Tuning an antibody Fv against the archaeal protein IH630_05350

The target is IH630_05350, a UPF0235 family protein from Archaea. The site spans a threonine- and glycine-rich loop, neighboring strands and a proline-containing flank with charged residues nearby.

Target sequence: MPRARDGYTQPTTGGCLIWIDASPGASKTETTGVNQWRKALQIKIAAQPKEGEANEELVRFISEALSIPRKGIEIVSGHRSSSKVIMVPMTEERVLRIFGE

Starting Fv: VH: EVQLQESGPSLVKPSQTLSLTCSVTGDSVSDLVGSWIRKFPGNKLEYMGYITVDGATVYHPSLKSRISITRDTSKNQYYLQLNSVTTEDTATYYCASNNLSVWGAGTTVTVSS VL: DIVLTQSPATLSVTPGDSVSLSCRASQSVNSLLHWYQQKSHESPRLLIKYASTLESGIPSRFSGSGSGTDFTLSINSVETEDFGMYFCQQTLYWLLTFGGGTKLEIK

The two are predicted to dock like this:
């Protein structure tokens, strides 16, 4: 049986899944902590929640923070939701080093 | 647009080392995840392992003792090395990137005395 | 290990028929289930990622559905170019697995 994840990440083939609670409409895009109940990384998004603008800004932020190309980042679920799952082409260890445990 | 092409020997003797090269054009291997997959006779596919954008490697547990995946960013190539081959390693070998959305053409390797 | 069981093993159809191919996982893979086509003497081609997302450049007659353990690839009005092997693949668990494949062949 696979184990339930302990935090906001899970290793997967080719990279790592990241659970995100996104809050659009902020003045600056930044991480604001980990939601311990949902086991999700909280991110304020400097974009409005319309026409995919928030998703594009989220991908830009992750690309910059992890130093990976935008094309390597995929939204797995939650395209129209504040609760999102993304896939990044990096190890879980590297992701946790950058965003914290 | 990313393109991949495998190269290497088509015949390897048992107990030898199989060495394959994946040449990449259209993007840098430092920005891609490089994967190796093989298809056995009978159409069974096996994911052998991969190398991440930051250079970390992950291998199938059954192969871990004898597989090595590497890359050379100046030549823009991935490499597969599989030691101590047996006839059970006869397969078509593929390299792939972008979460297996782009595949090379494949190269058939026969392990036979 | 996660086992992916594809059924049927072979599906014989006439061009113009609509078909569904099944992939069943031995435990939940959420939506991290992907579909590939492989024709003779060609490399695999990604069709559907994350259960239902059509890959760019893939005709709209292909669609995917399901989550958890039961997944379906549907082809609406099969064309002659669609005959070949179809594989499902899961990526949720580190040990990536492929299904055994379904051969789509002309009747």
């Amino acid at each position: 049986m696979p184990r339930a994840r302990d935090g906001y990440t899970q290793p997967t083939t080719g990279g790592c899944l990241i659970w995100i609670d996104a809050s659009p409409g902020a003045s600056k895009t930044e991480t604001t902590g980990v939601n311990q109940w949902r086991k999700a990384l909280q991110i304020k998004i400097a974009a409005q929640p319309k026409e995919g603008e928030a998703n594009e800004e989220l991908v830009r932020f992750i690309s910059e923070a992890l130093s990976i190309p935008r094309k390597g980042i995929e939204i797995v679920s939650g395209h129209r939701s504040s609760s999102k799952v993304i896939m990044v082409p990096m190890t879980e260890e590297r992701v946790l080093r950058i965003f914290g445990e | 647009e990313v393109q991949l092409q495998e190269s290497g020997p088509s015949l390897v003797k048992p107990s030898q080392t199989l060495s394959l090269t994946c040449s990449v054009t259209g993007d840098s291997v430092s920005d891609l995840v490089g994967s190796w997959i093989r298809k056995f006779p009978g159409n069974k596919l096996e994911y052998m392992g991969y190398i991440t954008v930051d250079g970390a490697t992950v291998y199938h547990p059954s192969l871990k003792s004898r597989i090595s995946i590497t890359r050379d960013t100046s030549k823009n190539q991935y490499y597969l090395q599989l030691n101590s081959v047996t006839t059970e390693d006869t397969a078509t070998y593929y390299c792939a990137s972008n979460n297996l959305s782009v595949w090379g053409a494949g190269t058939t390797v026969t392990v036979s005395s | 290990d996660i086992v992916l069981t594809q059924s049927p093993a072979t599906l014989s159809v006439t061009p113009g028929d609509s078909v569904s191919l099944s992939c069943r996982a031995s435990q939940s893979v959420n939506s991290l289930l992907h579909w590939y086509q492989q024709k003779s003497h060609e490399s695999p081609r990604l069709l559907i990622k994350y259960a239902s997302t059509l890959e760019s450049g893939i005709p709209s007659r292909f669609s995917g559905s399901g989550s958890g353990t039961d997944f379906t690839l549907s082809i609406n009005s099969v064309e002659t170019e669609d005959f070949g092997m179809y594989f499902c693949q899961q990526t949720l668990y580190w040990l990536l697995t492929f299904g055994g494949g379904t051969k789509l062949e002309i009747k």

All structures and outcomes here are computed, with each verdict on binding drawn from a prediction rather than a measurement. Antibody residues carry H: or L: for the heavy or light chain, and target residues have no prefix. Numbering is sequential along each chain. Each variant is made from, and compared with, the current lead, initially the starting Fv.

What happens when H:p.Val33Ile, H:p.Asn99Asp and L:p.Leu92Asn come together? The variant is a far poorer predicted binder. Originally H:Val33 rests against Pro89, H:Asn99 hydrogen-bonds to Glu74 and L:Leu92 lies against Gln10. Aspartate might repel Glu74, but the variant cannot be placed reliably on the target, so its contacts offer no explanation.

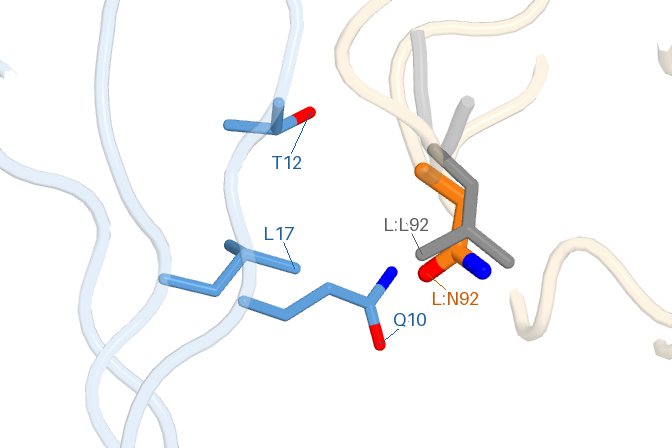
L:p.Leu92Asn is shown with the old side chain gray, the new one orange, and target residues Gln10, Thr12 and Leu17 blue. In every panel, a dashed line is a polar contact in that particular model; the text goes by what most predictions agree on, which may be fewer bonds.

How does L:p.Trp94Glu fare in CDR-L3? It is computed to be strongly favorable and becomes the current lead. The tryptophan's backbone hydrogen-bonds to Thr13, whereas glutamate settles against Pro11, and across the interface H:Asp54 gains a hydrogen bond to Thr91. A smaller, polar residue may let the whole Fv seat better.

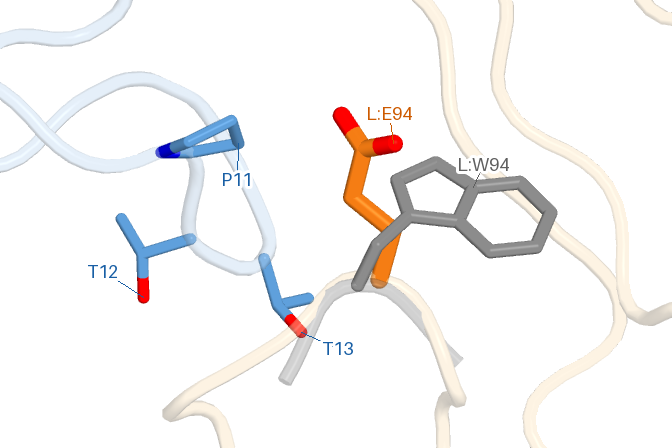
L:p.Trp94Glu appears beside Pro11, Thr12 and Thr13.

What about H:p.Asp27Asn with L:p.Leu32Tyr and L:p.Tyr93Asp? This gives a much poorer predicted binder. Neutralizing H:Asp27 in CDR-H1 removes its salt bridge to Lys71. L:Asp93 trades the tyrosine's packing against Pro2 and Gln10 for a salt bridge to Arg3, while L:Tyr32 still meets Leu17. The new charge pair apparently cannot offset the other changes.

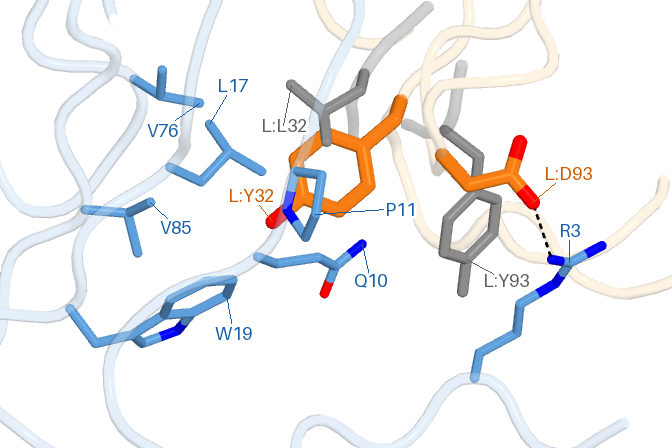
L:p.Tyr93Asp and L:p.Leu32Tyr are drawn with target residues including Arg3, Gln10 and Leu17.

How do H:p.Thr52Glu, L:p.Leu32Ile and L:p.Thr91Ile combine? They are computed to be highly unfavorable. H:Glu52 stays peripheral and L:Ile32 still meets Leu17. L:Ile91 keeps the backbone bond with Thr13 but loses its packing there and the bond to Thr12. Despite new CDR-L3 contacts, CDR-H2 loses contacts with Thr12, Pro89 and Met90, suggesting a shifted fit.

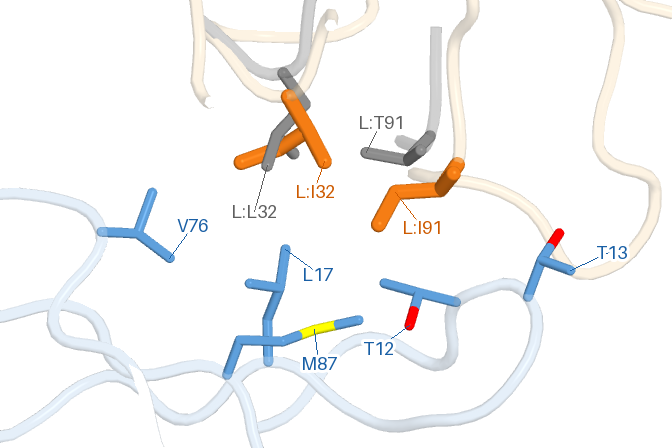
L:p.Thr91Ile and L:p.Leu32Ile appear with Thr12, Thr13, Leu17, Val76 and Met87.

What does L:p.Thr91Ser do alone? It makes a poorer predicted binder. L:Thr91 nestles against Thr13 and uses its backbone to bond with Thr12 and Thr13, whereas serine only grazes them. H:Asp54 also leaves Met90. In this version of CDR-L3, threonine's methyl group may help hold the backbone in position.

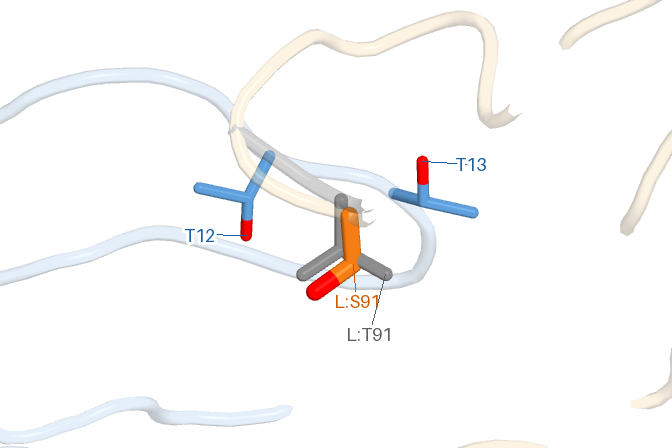
L:p.Thr91Ser is shown next to Thr12 and Thr13.

And H:p.Asp31Ser, in CDR-H1? The mutation is computed to be unfavorable. Both residues lie against Pro69, so the local contact does not explain it. Elsewhere CDR-L3 gains backbone bonds to Thr13, while H:Tyr50 loses its bond to Thr12 and H:Asp54 its contact with Met90.

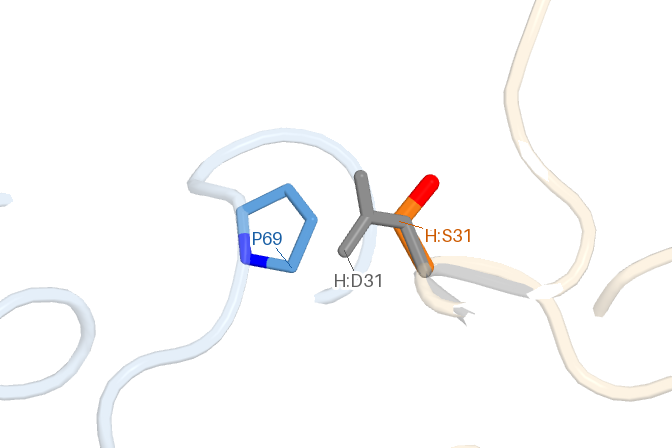
H:p.Asp31Ser is drawn beside Pro69.

What comes of pairing H:p.Asp31Trp with H:p.Asp54Ser? The result is a far poorer predicted binder. Tryptophan extends the Pro69 contact to Ser67 and Ile68, but H:Ser54 gives up the Met90 packing and Thr91 hydrogen bond. Bonds to Thr12 and Glu74 also disappear elsewhere. The added surface seems not to repay those losses, though neither mutation can be blamed alone.

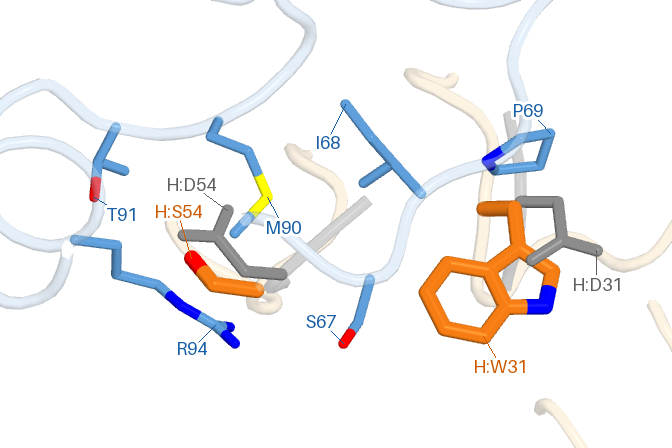
H:p.Asp31Trp and H:p.Asp54Ser appear with Ser67, Ile68, Pro69, Met90, Thr91 and Arg94.

How does CDR-H2 respond to H:p.Tyr50Phe and H:p.Val53Leu? The variant is a better predicted binder, and both mutations enter the current lead. Phenylalanine stays against Thr13 and Gly14 but lacks the hydroxyl that bonds to the backbone of Thr12 and Gly14. The longer leucine reaches Ile68 as well as Pro89. L:Leu32 also picks up Val76 and L:Glu94 picks up Thr12, so broader packing plausibly outweighs the lost bonds.

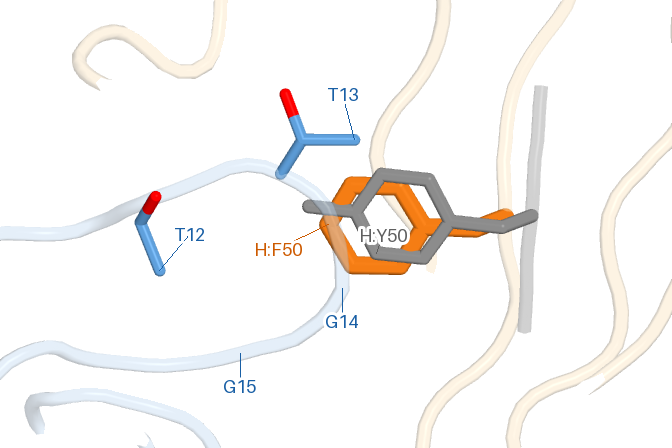
H:p.Tyr50Phe is shown with Thr12, Thr13, Gly14 and Gly15.

What is the effect of H:p.Thr52Asp in the same loop? It is computed to be strongly unfavorable. Threonine only brushes Pro89 and Thr91, while aspartate hydrogen-bonds to the Thr91 backbone. That gain does not explain the outcome. Stripping water from a carboxylate close to H:Asp54 may cost more than the bond returns.

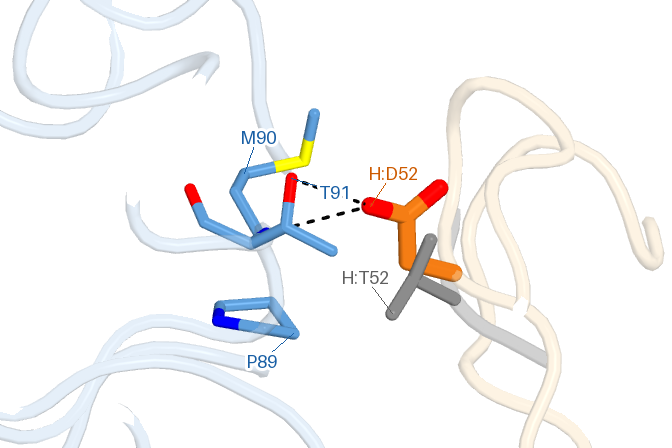
H:p.Thr52Asp appears beside Pro89, Met90 and Thr91.

Where does H:p.Phe50Thr take the design? It yields a poorer predicted binder. The ring covers Thr13 and Gly14, which threonine scarcely reaches, and neighbors lose contacts with Gly14 and Thr12. Because glycine leaves its backbone exposed, a broad aromatic face probably suits this spot.

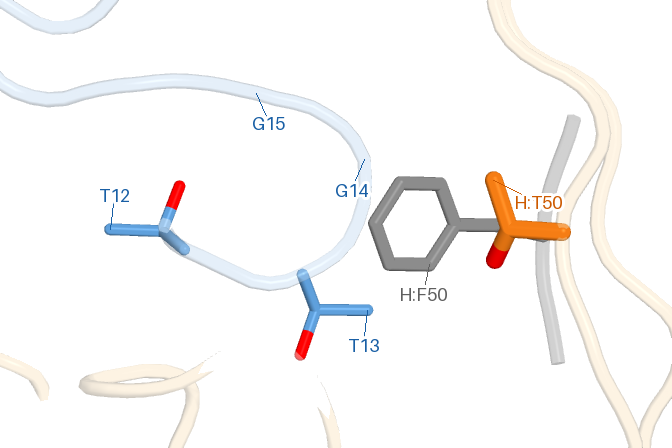
H:p.Phe50Thr is drawn with Thr12, Thr13, Gly14 and Gly15.

What if the light chain takes L:p.Lys49Arg, L:p.Thr91Glu and L:p.Glu94Arg? The set is computed to be very unfavorable. In the framework, L:Arg49 preserves the salt bridge to Glu74. However, L:Glu91 loses the backbone bonds to Thr12 and Thr13, and L:Arg94 abandons Pro11 and Thr12. A loosened CDR-L3 is the likeliest cause.

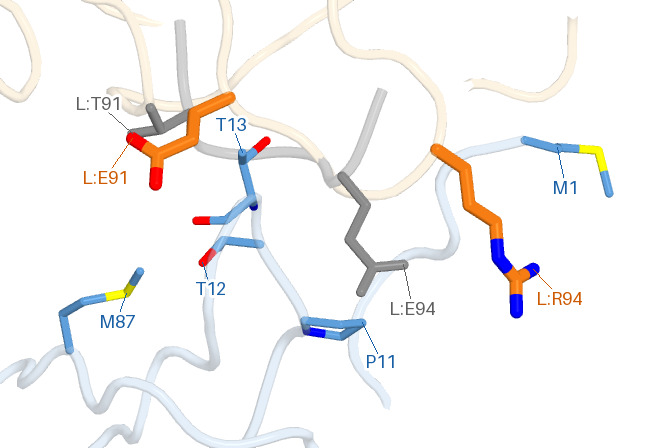
L:p.Glu94Arg and L:p.Thr91Glu appear with Met1, Pro11, Thr12, Thr13 and Met87.

How do H:p.Phe50Tyr and L:p.Leu92Tyr perform together? They make a poorer predicted binder. H:Tyr50 restores the bonds to the Thr12 and Gly14 backbone. L:Tyr92 keeps the leucine's backbone bond to Gln10, adds a side-chain bond there and lies against Gln10, Leu17 and Trp19. CDR-L3 also gains bonds to Thr13, though L:Glu94 leaves Thr12. These mostly richer contacts do not account for the result.

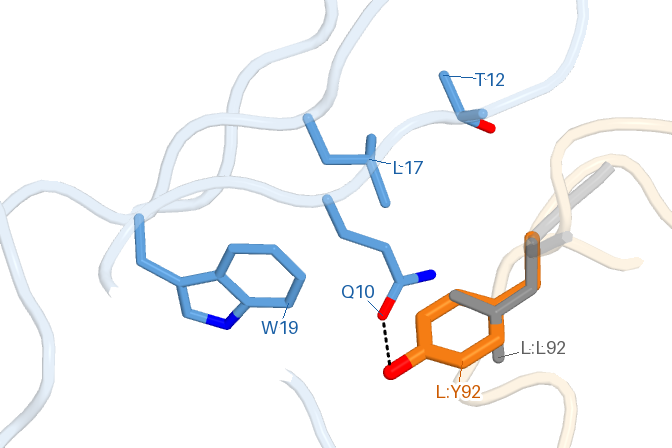
L:p.Leu92Tyr is shown with Gln10, Thr12, Leu17 and Trp19.

What about H:p.Phe50Tyr and L:p.Leu92Tyr with L:p.Leu96Ala? This variant is a better predicted binder and becomes the current lead. H:Tyr50 again bonds to Thr12 and Gly14. L:Tyr92 engages Gln10 and Leu17, now without Trp19, and its backbone also bonds to Thr12. L:Ala96 keeps the leucine's contact with Thr13 and adds a backbone bond to it. Only the alanine separates this variant from the previous one, so it makes the difference in this setting. Since that variant has the same bond, the benefit may come from extra room around Thr13.

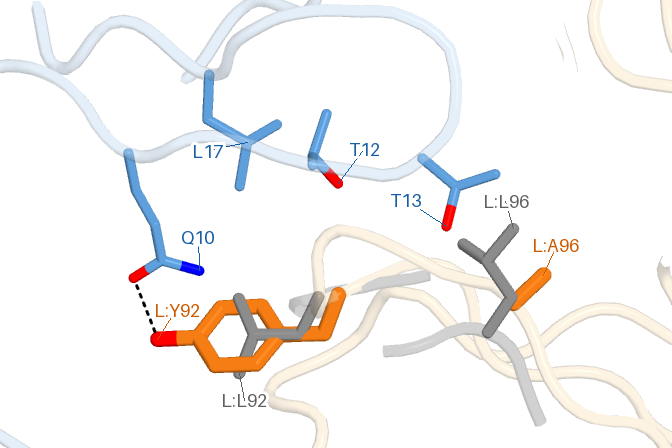
L:p.Leu92Tyr and L:p.Leu96Ala appear with Gln10, Thr12, Thr13 and Leu17.

What does H:p.Asn99Leu do in CDR-H3? Predicted binding is about the same, so the current lead stays. By now the asparagine only skims Thr13, Glu74 and Met87, and leucine makes no lasting contact. L:Tyr50 loses its hydrogen bond to Glu74, apparently at little cost.

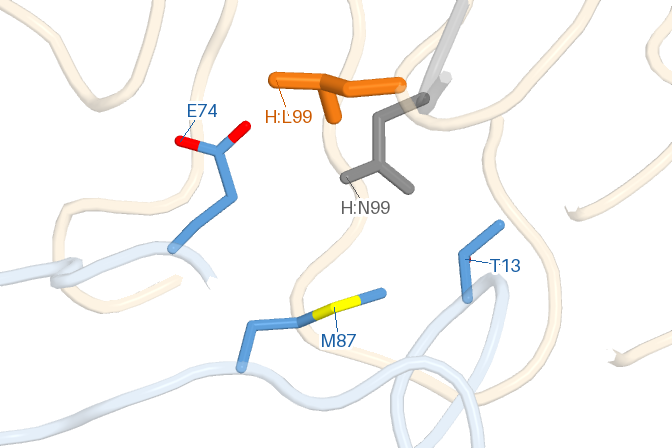
H:p.Asn99Leu is drawn with Thr13, Glu74 and Met87.

And L:p.Leu95Asn, in CDR-L3? It is computed to be neutral and is not kept. Both side chains hardly reach Thr13, which probably explains why polarity matters little here.

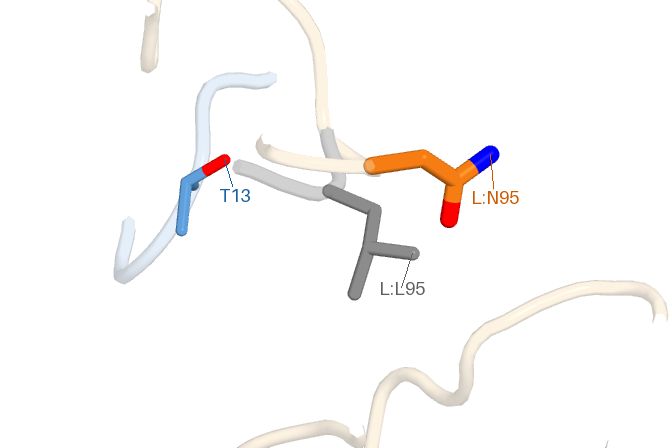
L:p.Leu95Asn is shown near Thr13.

How does L:p.Leu32Gly fare in CDR-L1? The variant is a comparable predicted binder and does not replace the current lead. Glycine gives up the leucine's packing against Leu17 and Val76, while L:Thr91 gains a backbone bond to Thr13. That packing appears dispensable or readily compensated.

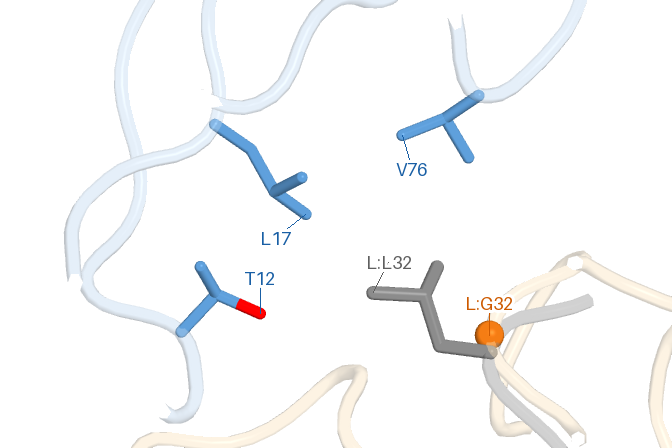
L:p.Leu32Gly appears with Thr12, Leu17 and Val76.

What follows from H:p.Ser101Pro, L:p.Asn30Gly and L:p.Thr91Ser? Together they are computed to be neutral, and none is carried forward. Heavy position 101 stays off the target, and L:Gly30 merely edges toward Met1 and Pro2. L:Ser91 loses the packing against Thr13 but this time keeps its backbone bonds to Thr12 and Thr13, perhaps because the remodelled CDR-L3 supports them.

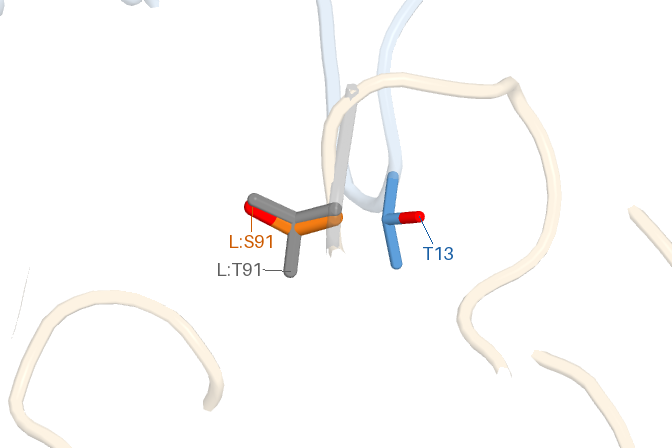
L:p.Thr91Ser is drawn beside Thr13.

How do H:p.Leu32Ile, H:p.Asn99Leu and L:p.Thr91Ser combine? Predicted binding is essentially unchanged, and the current lead stands. Heavy position 32 makes no stable contact either way. H:Leu99 now leans on Glu74, while L:Ser91 retains only its backbone bond with Thr13. H:Leu53 leaves Met90 and L:Tyr50 loses its bond to Glu74, changes that seem minor or offsetting.

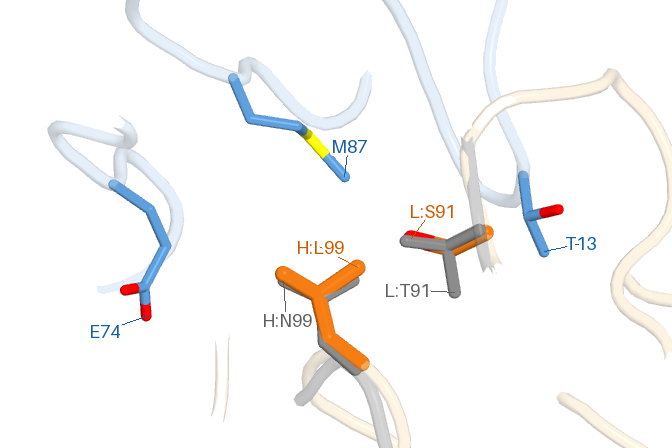
L:p.Thr91Ser and H:p.Asn99Leu appear with Thr13, Glu74 and Met87.

Which design comes out best overall? It carries H:p.Val53Leu, L:p.Leu92Tyr, L:p.Trp94Glu and L:p.Leu96Ala, with H:Tyr50 restored. It is a far better predicted binder than the starting Fv, and its interface is modelled with confidence.

Final Fv: VH: EVQLQESGPSLVKPSQTLSLTCSVTGDSVSDLVGSWIRKFPGNKLEYMGYITLDGATVYHPSLKSRISITRDTSKNQYYLQLNSVTTEDTATYYCASNNLSVWGAGTTVTVSS VL: DIVLTQSPATLSVTPGDSVSLSCRASQSVNSLLHWYQQKSHESPRLLIKYASTLESGIPSRFSGSGSGTDFTLSINSVETEDFGMYFCQQTYYELATFGGGTKLEIK

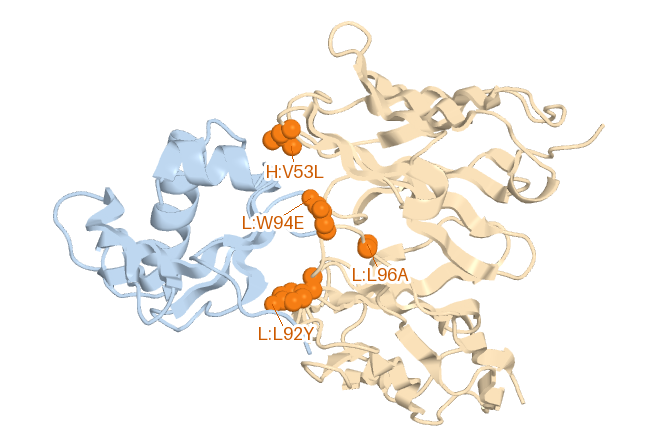
The whole final complex shows the target in pale blue and the binder in pale orange, with side chains that differ from the start as orange spheres.

What does this target want from a binder? The predictions favor a close fit around the stretch from Gln10 to Gly14. On one side, CDR-L3 supplies backbone hydrogen bonds, with compact L:Thr91, glutamate rather than tryptophan at light position 94, and L:Tyr92 when accompanied by small L:Ala96. Serine at light position 91 is tolerated only in the later combinations. On the other side, heavy position 50 needs an aromatic ring over Thr13 and Gly14.

Around that core, the predictions favor hydrophobic H:Leu53 against Ile68, Pro89 and Met90, although it is never tested alone, and aspartate over serine at heavy position 31. The best design also keeps H:Asp54 bonded to Thr91, along with the salt bridges from H:Asp27 to Lys71 and L:Lys49 to Glu74. H:Asn99, L:Leu32 and L:Leu95 each accept a very different residue with little predicted effect.

The predictions argue against aspartate at heavy position 52 and threonine at heavy position 50. Less certainly, because the evidence comes from combined mutations, they also disfavor larger or charged residues at light position 91 and arginine at light position 94. An added hydrogen bond or a wider contact does not by itself make a better predicted binder.